Substitutions in an antibody Fv directed at a bacterial helix-turn-helix protein

The binder covered a largely helical surface of a DNA-binding helix-turn-helix protein from the Terrabacteria group, running from the N-terminus along a central helix to two neighboring loops. All structures and binding changes described here were computed, and none was observed experimentally.

Target sequence: MDDLDRYIAEQMKDPAFREEHERTRLEFALTELLITARMEQDLTQKELAEKSGVRQSNISRIEKGQAVPSLVTLDKIAKALGKEVQVSFV

Starting Fv: VH: EVQLVESGGGVVQPGGSLRLSCVASGFTYSNPRMNWVRQAPGKGLEWVAFVIKLFNLQYYAESVRGRFTISRDDSKNTVFLQMDSLRPEDTAIYYCAKTAAFYPRGGFVSFIAHWGQGTLVTVSS VL: QSALTQPASVSGSPGQSITISCTGTTSDIEDADIGSWYQQHPGKAPKAIIFDVSKRPSGISNRFSGSKFGNTASLTISGLQAEDEADYYCAATNEFMITLFGGGTKVTVL

Numbering is sequential along each chain and follows no antibody scheme. Binder residues are marked heavy-chain or light-chain, and unmarked residues belong to the target. Each mutant was built on and compared with the current lead, initially the starting Fv.

Heavy-chain F102I replaced a CDR-H3 ring that rested on Leu4. The substitution seemed inconsequential for predicted binding and was not kept. Isoleucine touched both Leu4 and Tyr7, suggesting that a branched hydrophobic side chain could stand in for the ring.

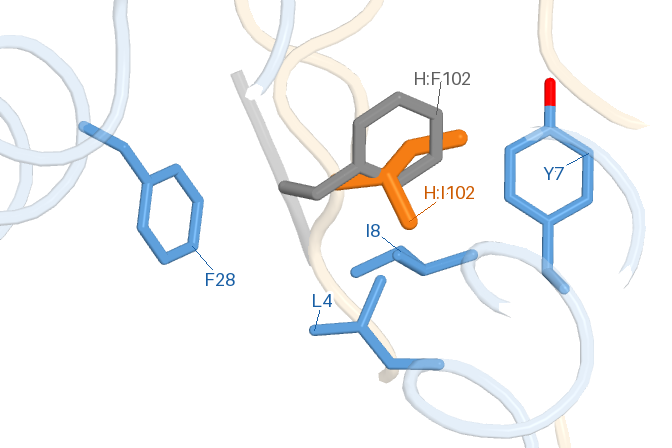
Heavy-chain F102I near Leu4, Tyr7, Ile8 and Phe28, with the old side chain gray, the new one orange and target residues blue. Each close-up shows one of several predicted models, with close polar atoms joined by dashes; only those that persist from model to model count as bonds in the text.

Heavy-chain Y59D replaced a CDR-H2 tyrosine that lay against Met39 and hydrogen-bonded to its backbone and to Asp42. With it in place, the binder was predicted to bind less well. Aspartate made no lasting contact, probably because it was too short and its charge ill suited to the vicinity of Asp42.

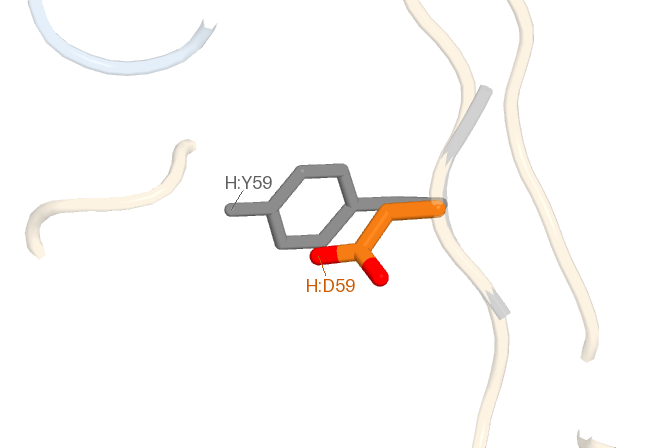
Heavy-chain Y59D, with the old binder laid onto the new pose.

Heavy-chain F108Y added a hydroxyl to a CDR-H3 residue whose only contact was a backbone-to-backbone hydrogen bond with Lys64. Once it was introduced, the Fv became a tighter binder in the model, and this mutant became the current lead. Tyrosine kept that bond, gained another to Glu32, and packed against Phe28, Thr31, Glu32, Ile35 and Lys64. The hydroxyl probably anchored the ring against the central helix.

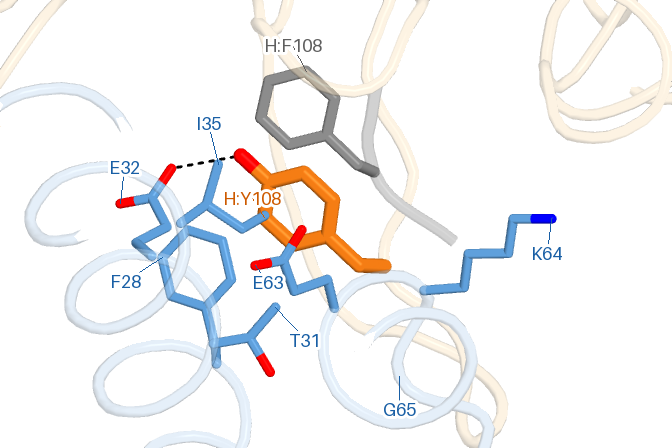
Heavy-chain F108Y among Phe28, Thr31, Glu32, Ile35 and Lys64.

Heavy-chain A101G removed a CDR-H3 methyl group that touched Phe28. Predicted affinity was lower. Glycine only grazed Leu4, and heavy-chain Tyr103 lost contact with Thr31. The methyl may have both filled a small space and restrained the loop.

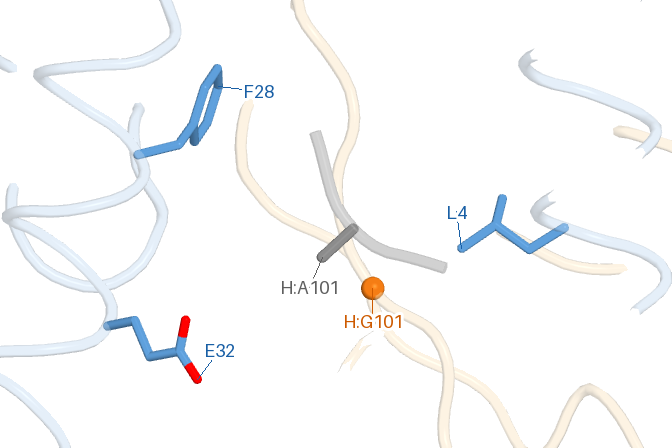
Heavy-chain A101G near Leu4, Phe28 and Glu32.

Heavy-chain A101R put a long, charged side chain at the same Phe28 contact. It appeared unfavorable to modelled binding. Arginine formed a salt bridge with Glu32 but left Phe28, while heavy-chain Tyr103 lost its backbone hydrogen bond to Thr24 and its packing on Glu27 and Thr31. The ion pair apparently did not repay this disturbance.

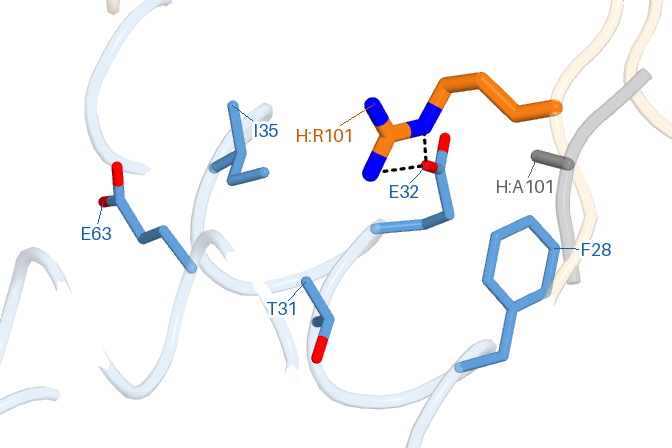
Heavy-chain A101R near Phe28, Thr31, Glu32 and Ile35.

Heavy-chain A101Y placed an aromatic ring where the alanine met Phe28. With it, the binder was expected to hold the target less well. Tyrosine preserved that contact, but heavy-chain Tyr103 lost its hydrogen bonds to Thr24 and Gly65 and its contact with Thr31. All three replacements had unsettled this neighbor, suggesting that alanine was the size that best supported the loop.

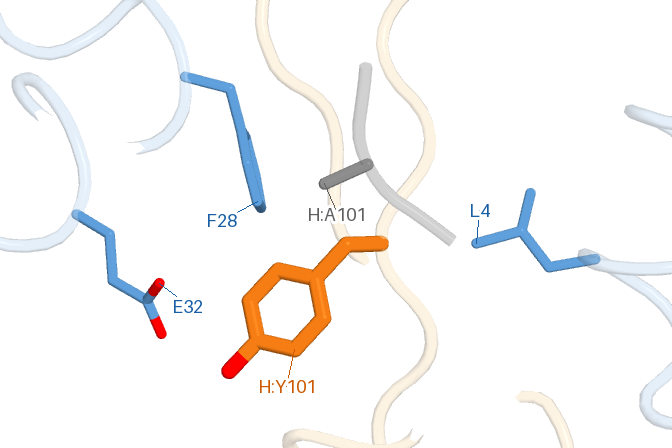
Heavy-chain A101Y near Leu4, Phe28 and Glu32.

Heavy-chain Y108I exchanged the tyrosine spanning Phe28, Thr31, Glu32, Ile35 and Lys64 for an aliphatic residue. The Fv became a weaker binder in the prediction. Isoleucine retained only the Lys64 contacts, presumably lacking the reach and the polar tip to engage the helix.

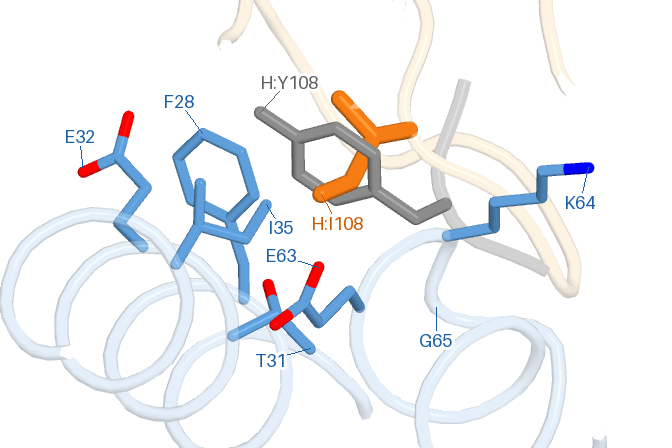
Heavy-chain Y108I among Phe28, Thr31, Glu32, Ile35 and Lys64.

The next mutant combined heavy-chain F55V+Y103F+R105L with light-chain D31T. Heavy-chain Phe55 had covered Leu33, Thr36, Ala37 and Glu40, heavy-chain Tyr103 had lain along Thr24, Glu27, Phe28, Thr31 and Gly65, and heavy-chain Arg105 had brushed Glu20. Light-chain Asp31 had no stable contact in the current lead. Computed affinity was essentially unchanged, and the set was not kept. Valine touched only Thr36, phenylalanine kept the packing but not the Gly65 hydrogen bond, leucine packed against Phe17 and Glu20, and threonine remained unengaged. Gains and losses may have cancelled.

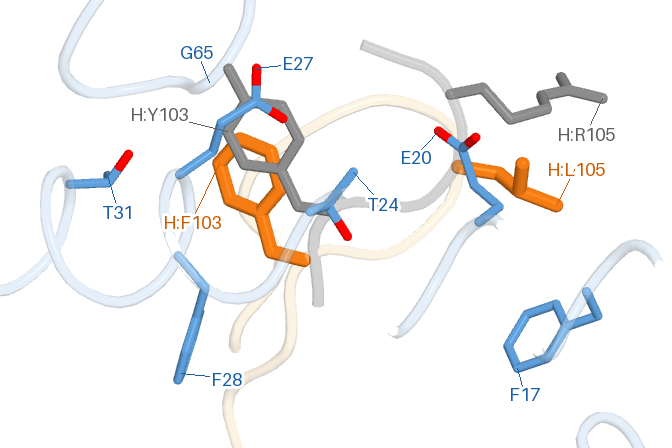
Heavy-chain Y103F+R105L near Phe17, Glu20, Thr24, Glu27, Phe28, Thr31 and Gly65.

Heavy-chain Y108N substituted a small amide for the tyrosine bridging Glu32 and Lys64. It seemed strongly unfavorable to predicted binding. Asparagine held only Lys64, while heavy-chain Ala101 left Phe28 and heavy-chain Tyr103 left Thr24. Polarity without length was apparently insufficient, and the ring may also have braced the surrounding loop.

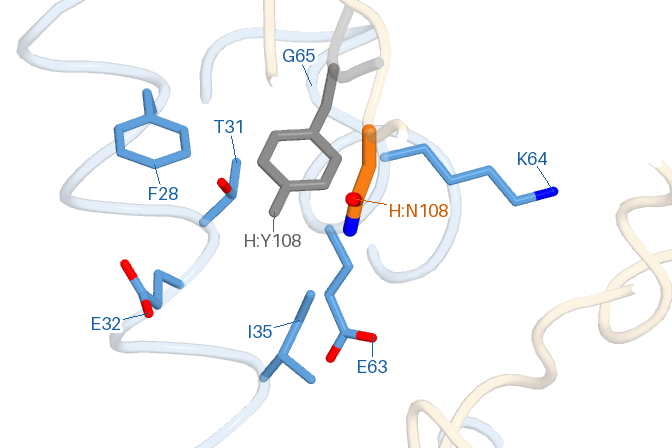
Heavy-chain Y108N among Phe28, Thr31, Glu32, Ile35 and Lys64.

Heavy-chain Y29V+Y103H+Y108Q was paired with light-chain E95D. The first tyrosine had touched Ile8, and the other two had lined the central helix. Light-chain Glu95 had formed a salt bridge with Arg38 and contacted Thr44 and Gln45. With these in place, the binder was predicted to bind far less well. Valine lost Ile8, histidine kept only Phe28 and Gly65, and aspartate lost the salt bridge. Glutamine hydrogen-bonded to Thr31 and Glu32 but did not pack along the helix. Lost packing probably contributed, though no single substitution could be blamed.

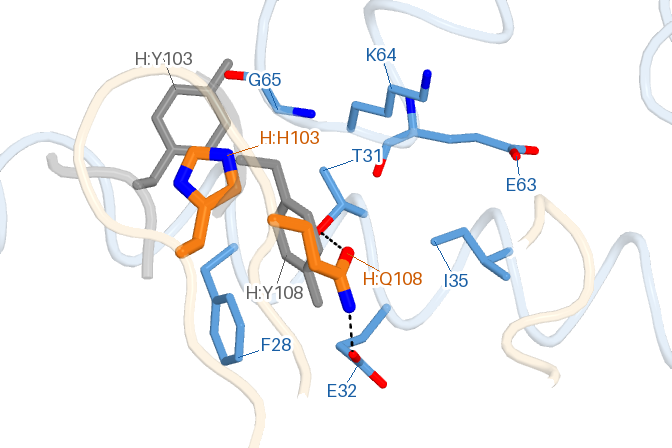
Heavy-chain Y103H+Y108Q near Phe28, Thr31, Glu32, Ile35, Lys64 and Gly65.

Heavy-chain N31D+F55G+Y108F was combined with light-chain F96N. Heavy-chain Asn31 had grazed Glu32, heavy-chain Phe55 and Tyr108 had packed on the central helix, and light-chain Phe96 had rested on Leu43 and Thr44. Once these were introduced, the Fv became a much weaker binder in the model. Aspartate brought like charge near Glu32, glycine shed almost all contact, and phenylalanine held only Lys64. Asparagine turned to Arg38 and Met39. The reversion undid an earlier gain, but the other substitutions may also have been costly.

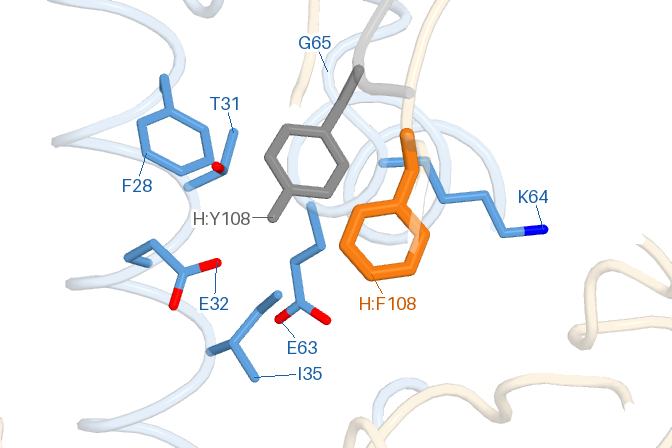
Heavy-chain Y108F among Phe28, Thr31, Glu32, Ile35 and Lys64.

Heavy-chain R105W replaced the CDR-H3 arginine that only skimmed Glu20. Predicted affinity was higher, and this mutant became the current lead. Tryptophan lay across Ala16, Phe17 and Glu20, and heavy-chain Pro104 reached His21, although heavy-chain Tyr103 lost its Thr24 hydrogen bond and Thr31 contact. This patch apparently favored a broad nonpolar face over a loosely placed charge.

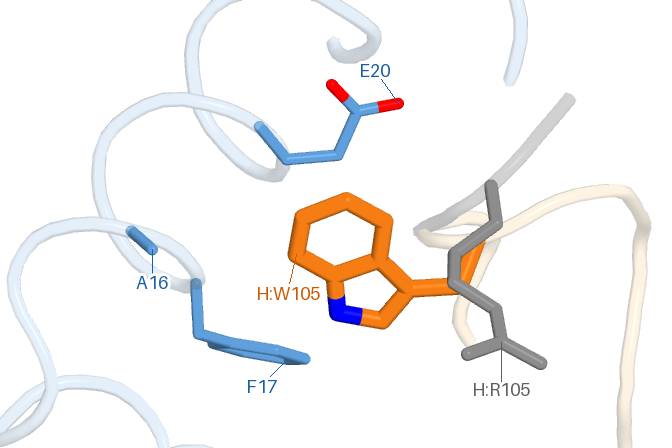
Heavy-chain R105W beside Ala16, Phe17 and Glu20.

Heavy-chain Y29M+F102S+Y103K was joined with light-chain F51N. Heavy-chain Tyr29 had grazed Asp3, heavy-chain Phe102 had packed on Tyr7 and Ile8, and heavy-chain Tyr103 on Thr24, Glu27, Phe28 and Gly65. Light-chain Phe51 had touched Tyr7. The combination appeared highly unfavorable to computed binding. The pose shifted, and none of the new residues made more than a glancing contact. Removing several rings at once probably left too little hydrophobic surface to hold the original orientation.

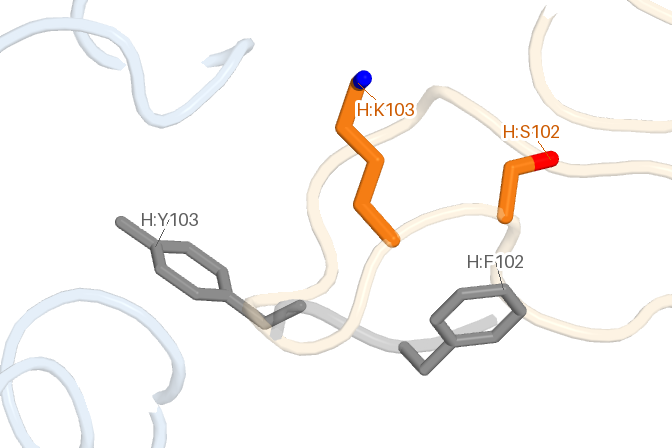
Heavy-chain F102S+Y103K, with the old binder laid onto the new pose.

Heavy-chain S30D+F55Y+W105F+G106S altered all three heavy-chain CDRs. The serine had lightly touched Asp2 and Asp3, and the glycine Gly65. The phenylalanine had covered Leu33, Thr36, Ala37 and Glu40, and the tryptophan Ala16, Phe17 and Glu20. With this set, the binder was expected to bind better, and it became the current lead. Both new rings kept their predecessors' contacts, except Leu33, while aspartate and serine made no stable ones. Heavy-chain Lys98 gained a salt bridge with Asp2, and heavy-chain Ala100 and Phe102 met Leu4. Closer seating on the N-terminus may explain the gain, which could not be assigned to one substitution.

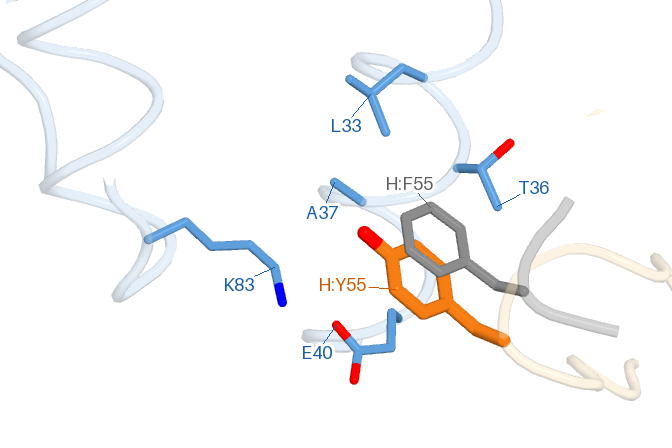
Heavy-chain F55Y near Leu33, Thr36, Ala37, Glu40 and Lys83.

Light-chain R56Y changed a CDR-L2 residue in marginal contact with Tyr7. The Fv became a weaker binder by prediction. Tyrosine was equally marginal, so local contacts did not explain the result. Elsewhere, heavy-chain Arg33 gained a salt bridge with Glu32, but contacts with Asp2, Tyr7 and Ala16 were lost.

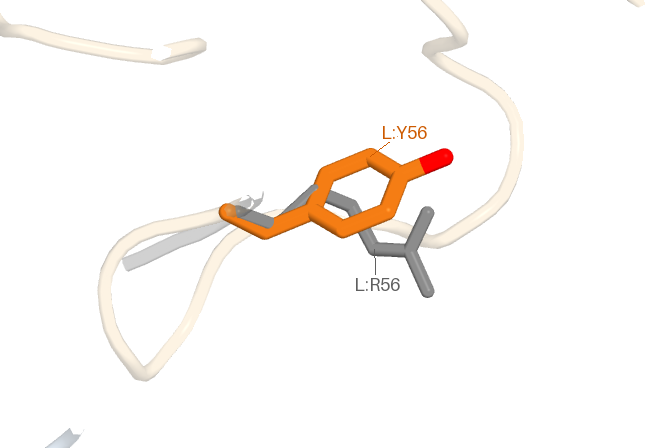
Light-chain R56Y in close-up.

Heavy-chain G107A added a methyl to a CDR-H3 glycine that skirted Lys64 and Gly65. Modelled affinity was much lower. Alanine touched Ile35, but heavy-chain Ala101 left Phe28 and heavy-chain Phe102 left Leu4 and Tyr7. The loop may have needed a backbone conformation or tight fit that glycine allowed.

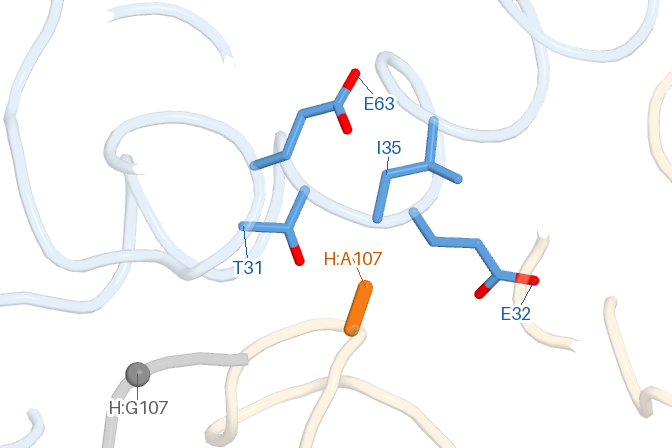
Heavy-chain G107A near Thr31, Glu32, Ile35 and Glu63, with the old binder laid onto the new pose.

Heavy-chain A113R enlarged a CDR-H3 residue that sat against Asp2. It seemed markedly unfavorable to predicted binding. Arginine touched Asp3 without forming a salt bridge, heavy-chain Ala100 and Phe111 lost Leu4, and heavy-chain Tyr103 lost a hydrogen bond to Glu27. Its bulk probably displaced the N-terminus despite the complementary charge.

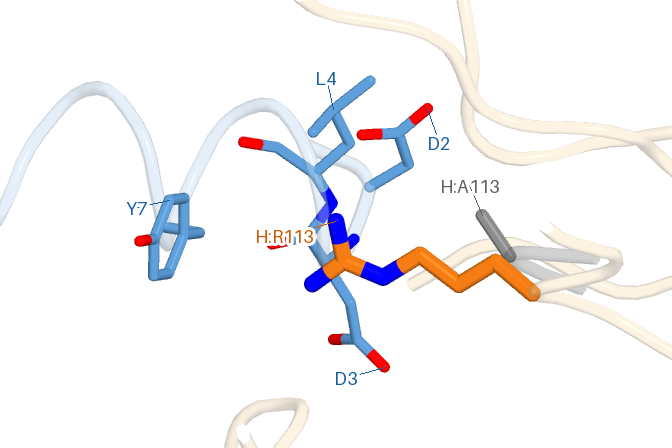
Heavy-chain A113R near Asp2, Asp3, Leu4 and Tyr7.

Heavy-chain I52V+A101Y+F105I was combined with light-chain E95Q. Heavy-chain Ile52 had brushed Thr36 and Met39, heavy-chain Ala101 had touched Phe28, and heavy-chain Phe105 had covered Ala16, Phe17 and Glu20. Light-chain Glu95 had paired with Arg38. With these in place, the binder was predicted to bind far worse. Valine stayed peripheral, tyrosine met Phe28 and Glu32, isoleucine kept only Glu20, and glutamine exchanged the salt bridge for a hydrogen bond. Heavy-chain A101Y had been unfavorable alone, and the reduced packing and lost charge may have added to its cost.

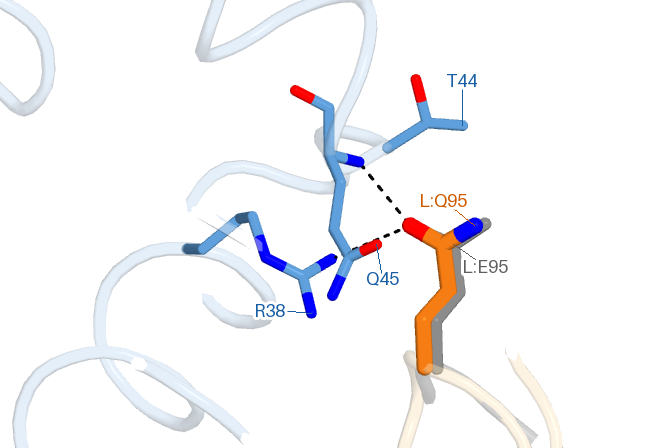
Light-chain E95Q beside Arg38, Thr44 and Gln45.

The best design overall carried heavy-chain S30D+F55Y+R105F+G106S+F108Y with an unchanged light chain. It was predicted to bind far better than the starting Fv, through a confidently modelled interface.

Final Fv: VH: EVQLVESGGGVVQPGGSLRLSCVASGFTYDNPRMNWVRQAPGKGLEWVAFVIKLYNLQYYAESVRGRFTISRDDSKNTVFLQMDSLRPEDTAIYYCAKTAAFYPFSGYVSFIAHWGQGTLVTVSS VL: QSALTQPASVSGSPGQSITISCTGTTSDIEDADIGSWYQQHPGKAPKAIIFDVSKRPSGISNRFSGSKFGNTASLTISGLQAEDEADYYCAATNEFMITLFGGGTKVTVL

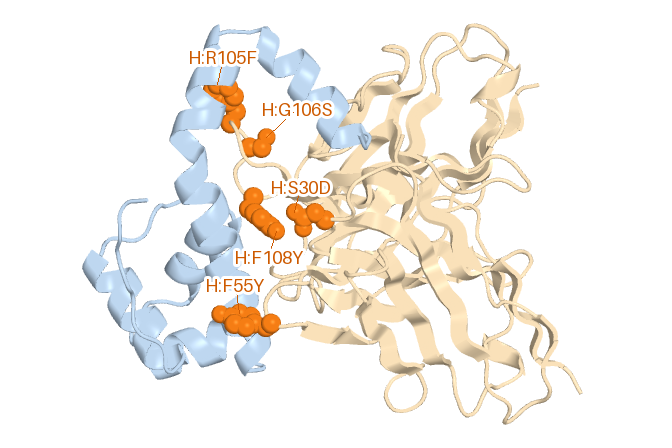
The final complex, with the target pale blue, the binder pale orange and side chains differing from the start as orange spheres.

For this target, the predictions favored an aromatic-rich CDR-H3. Heavy-chain position 108 did best with tyrosine, whose ring packed from Phe28 to Ile35 and which hydrogen-bonded to Glu32. Heavy-chain 105 suited an aromatic face over Ala16, Phe17 and Glu20, while heavy-chain 102 accepted phenylalanine or isoleucine near Leu4 and Tyr7. Heavy-chain Tyr59 at Met39, alanine at heavy-chain 101 and 113, and glycine at heavy-chain 107 were best retained. Rings at heavy-chain 55 and 103 and the pairing of light-chain Glu95 with Arg38 also carried the modelled interface, though they were tested only in combinations. The predictions disfavored replacing interface rings with short or polar side chains, enlarging the small CDR-H3 residues, and adding arginine near acidic target residues at the expense of existing packing.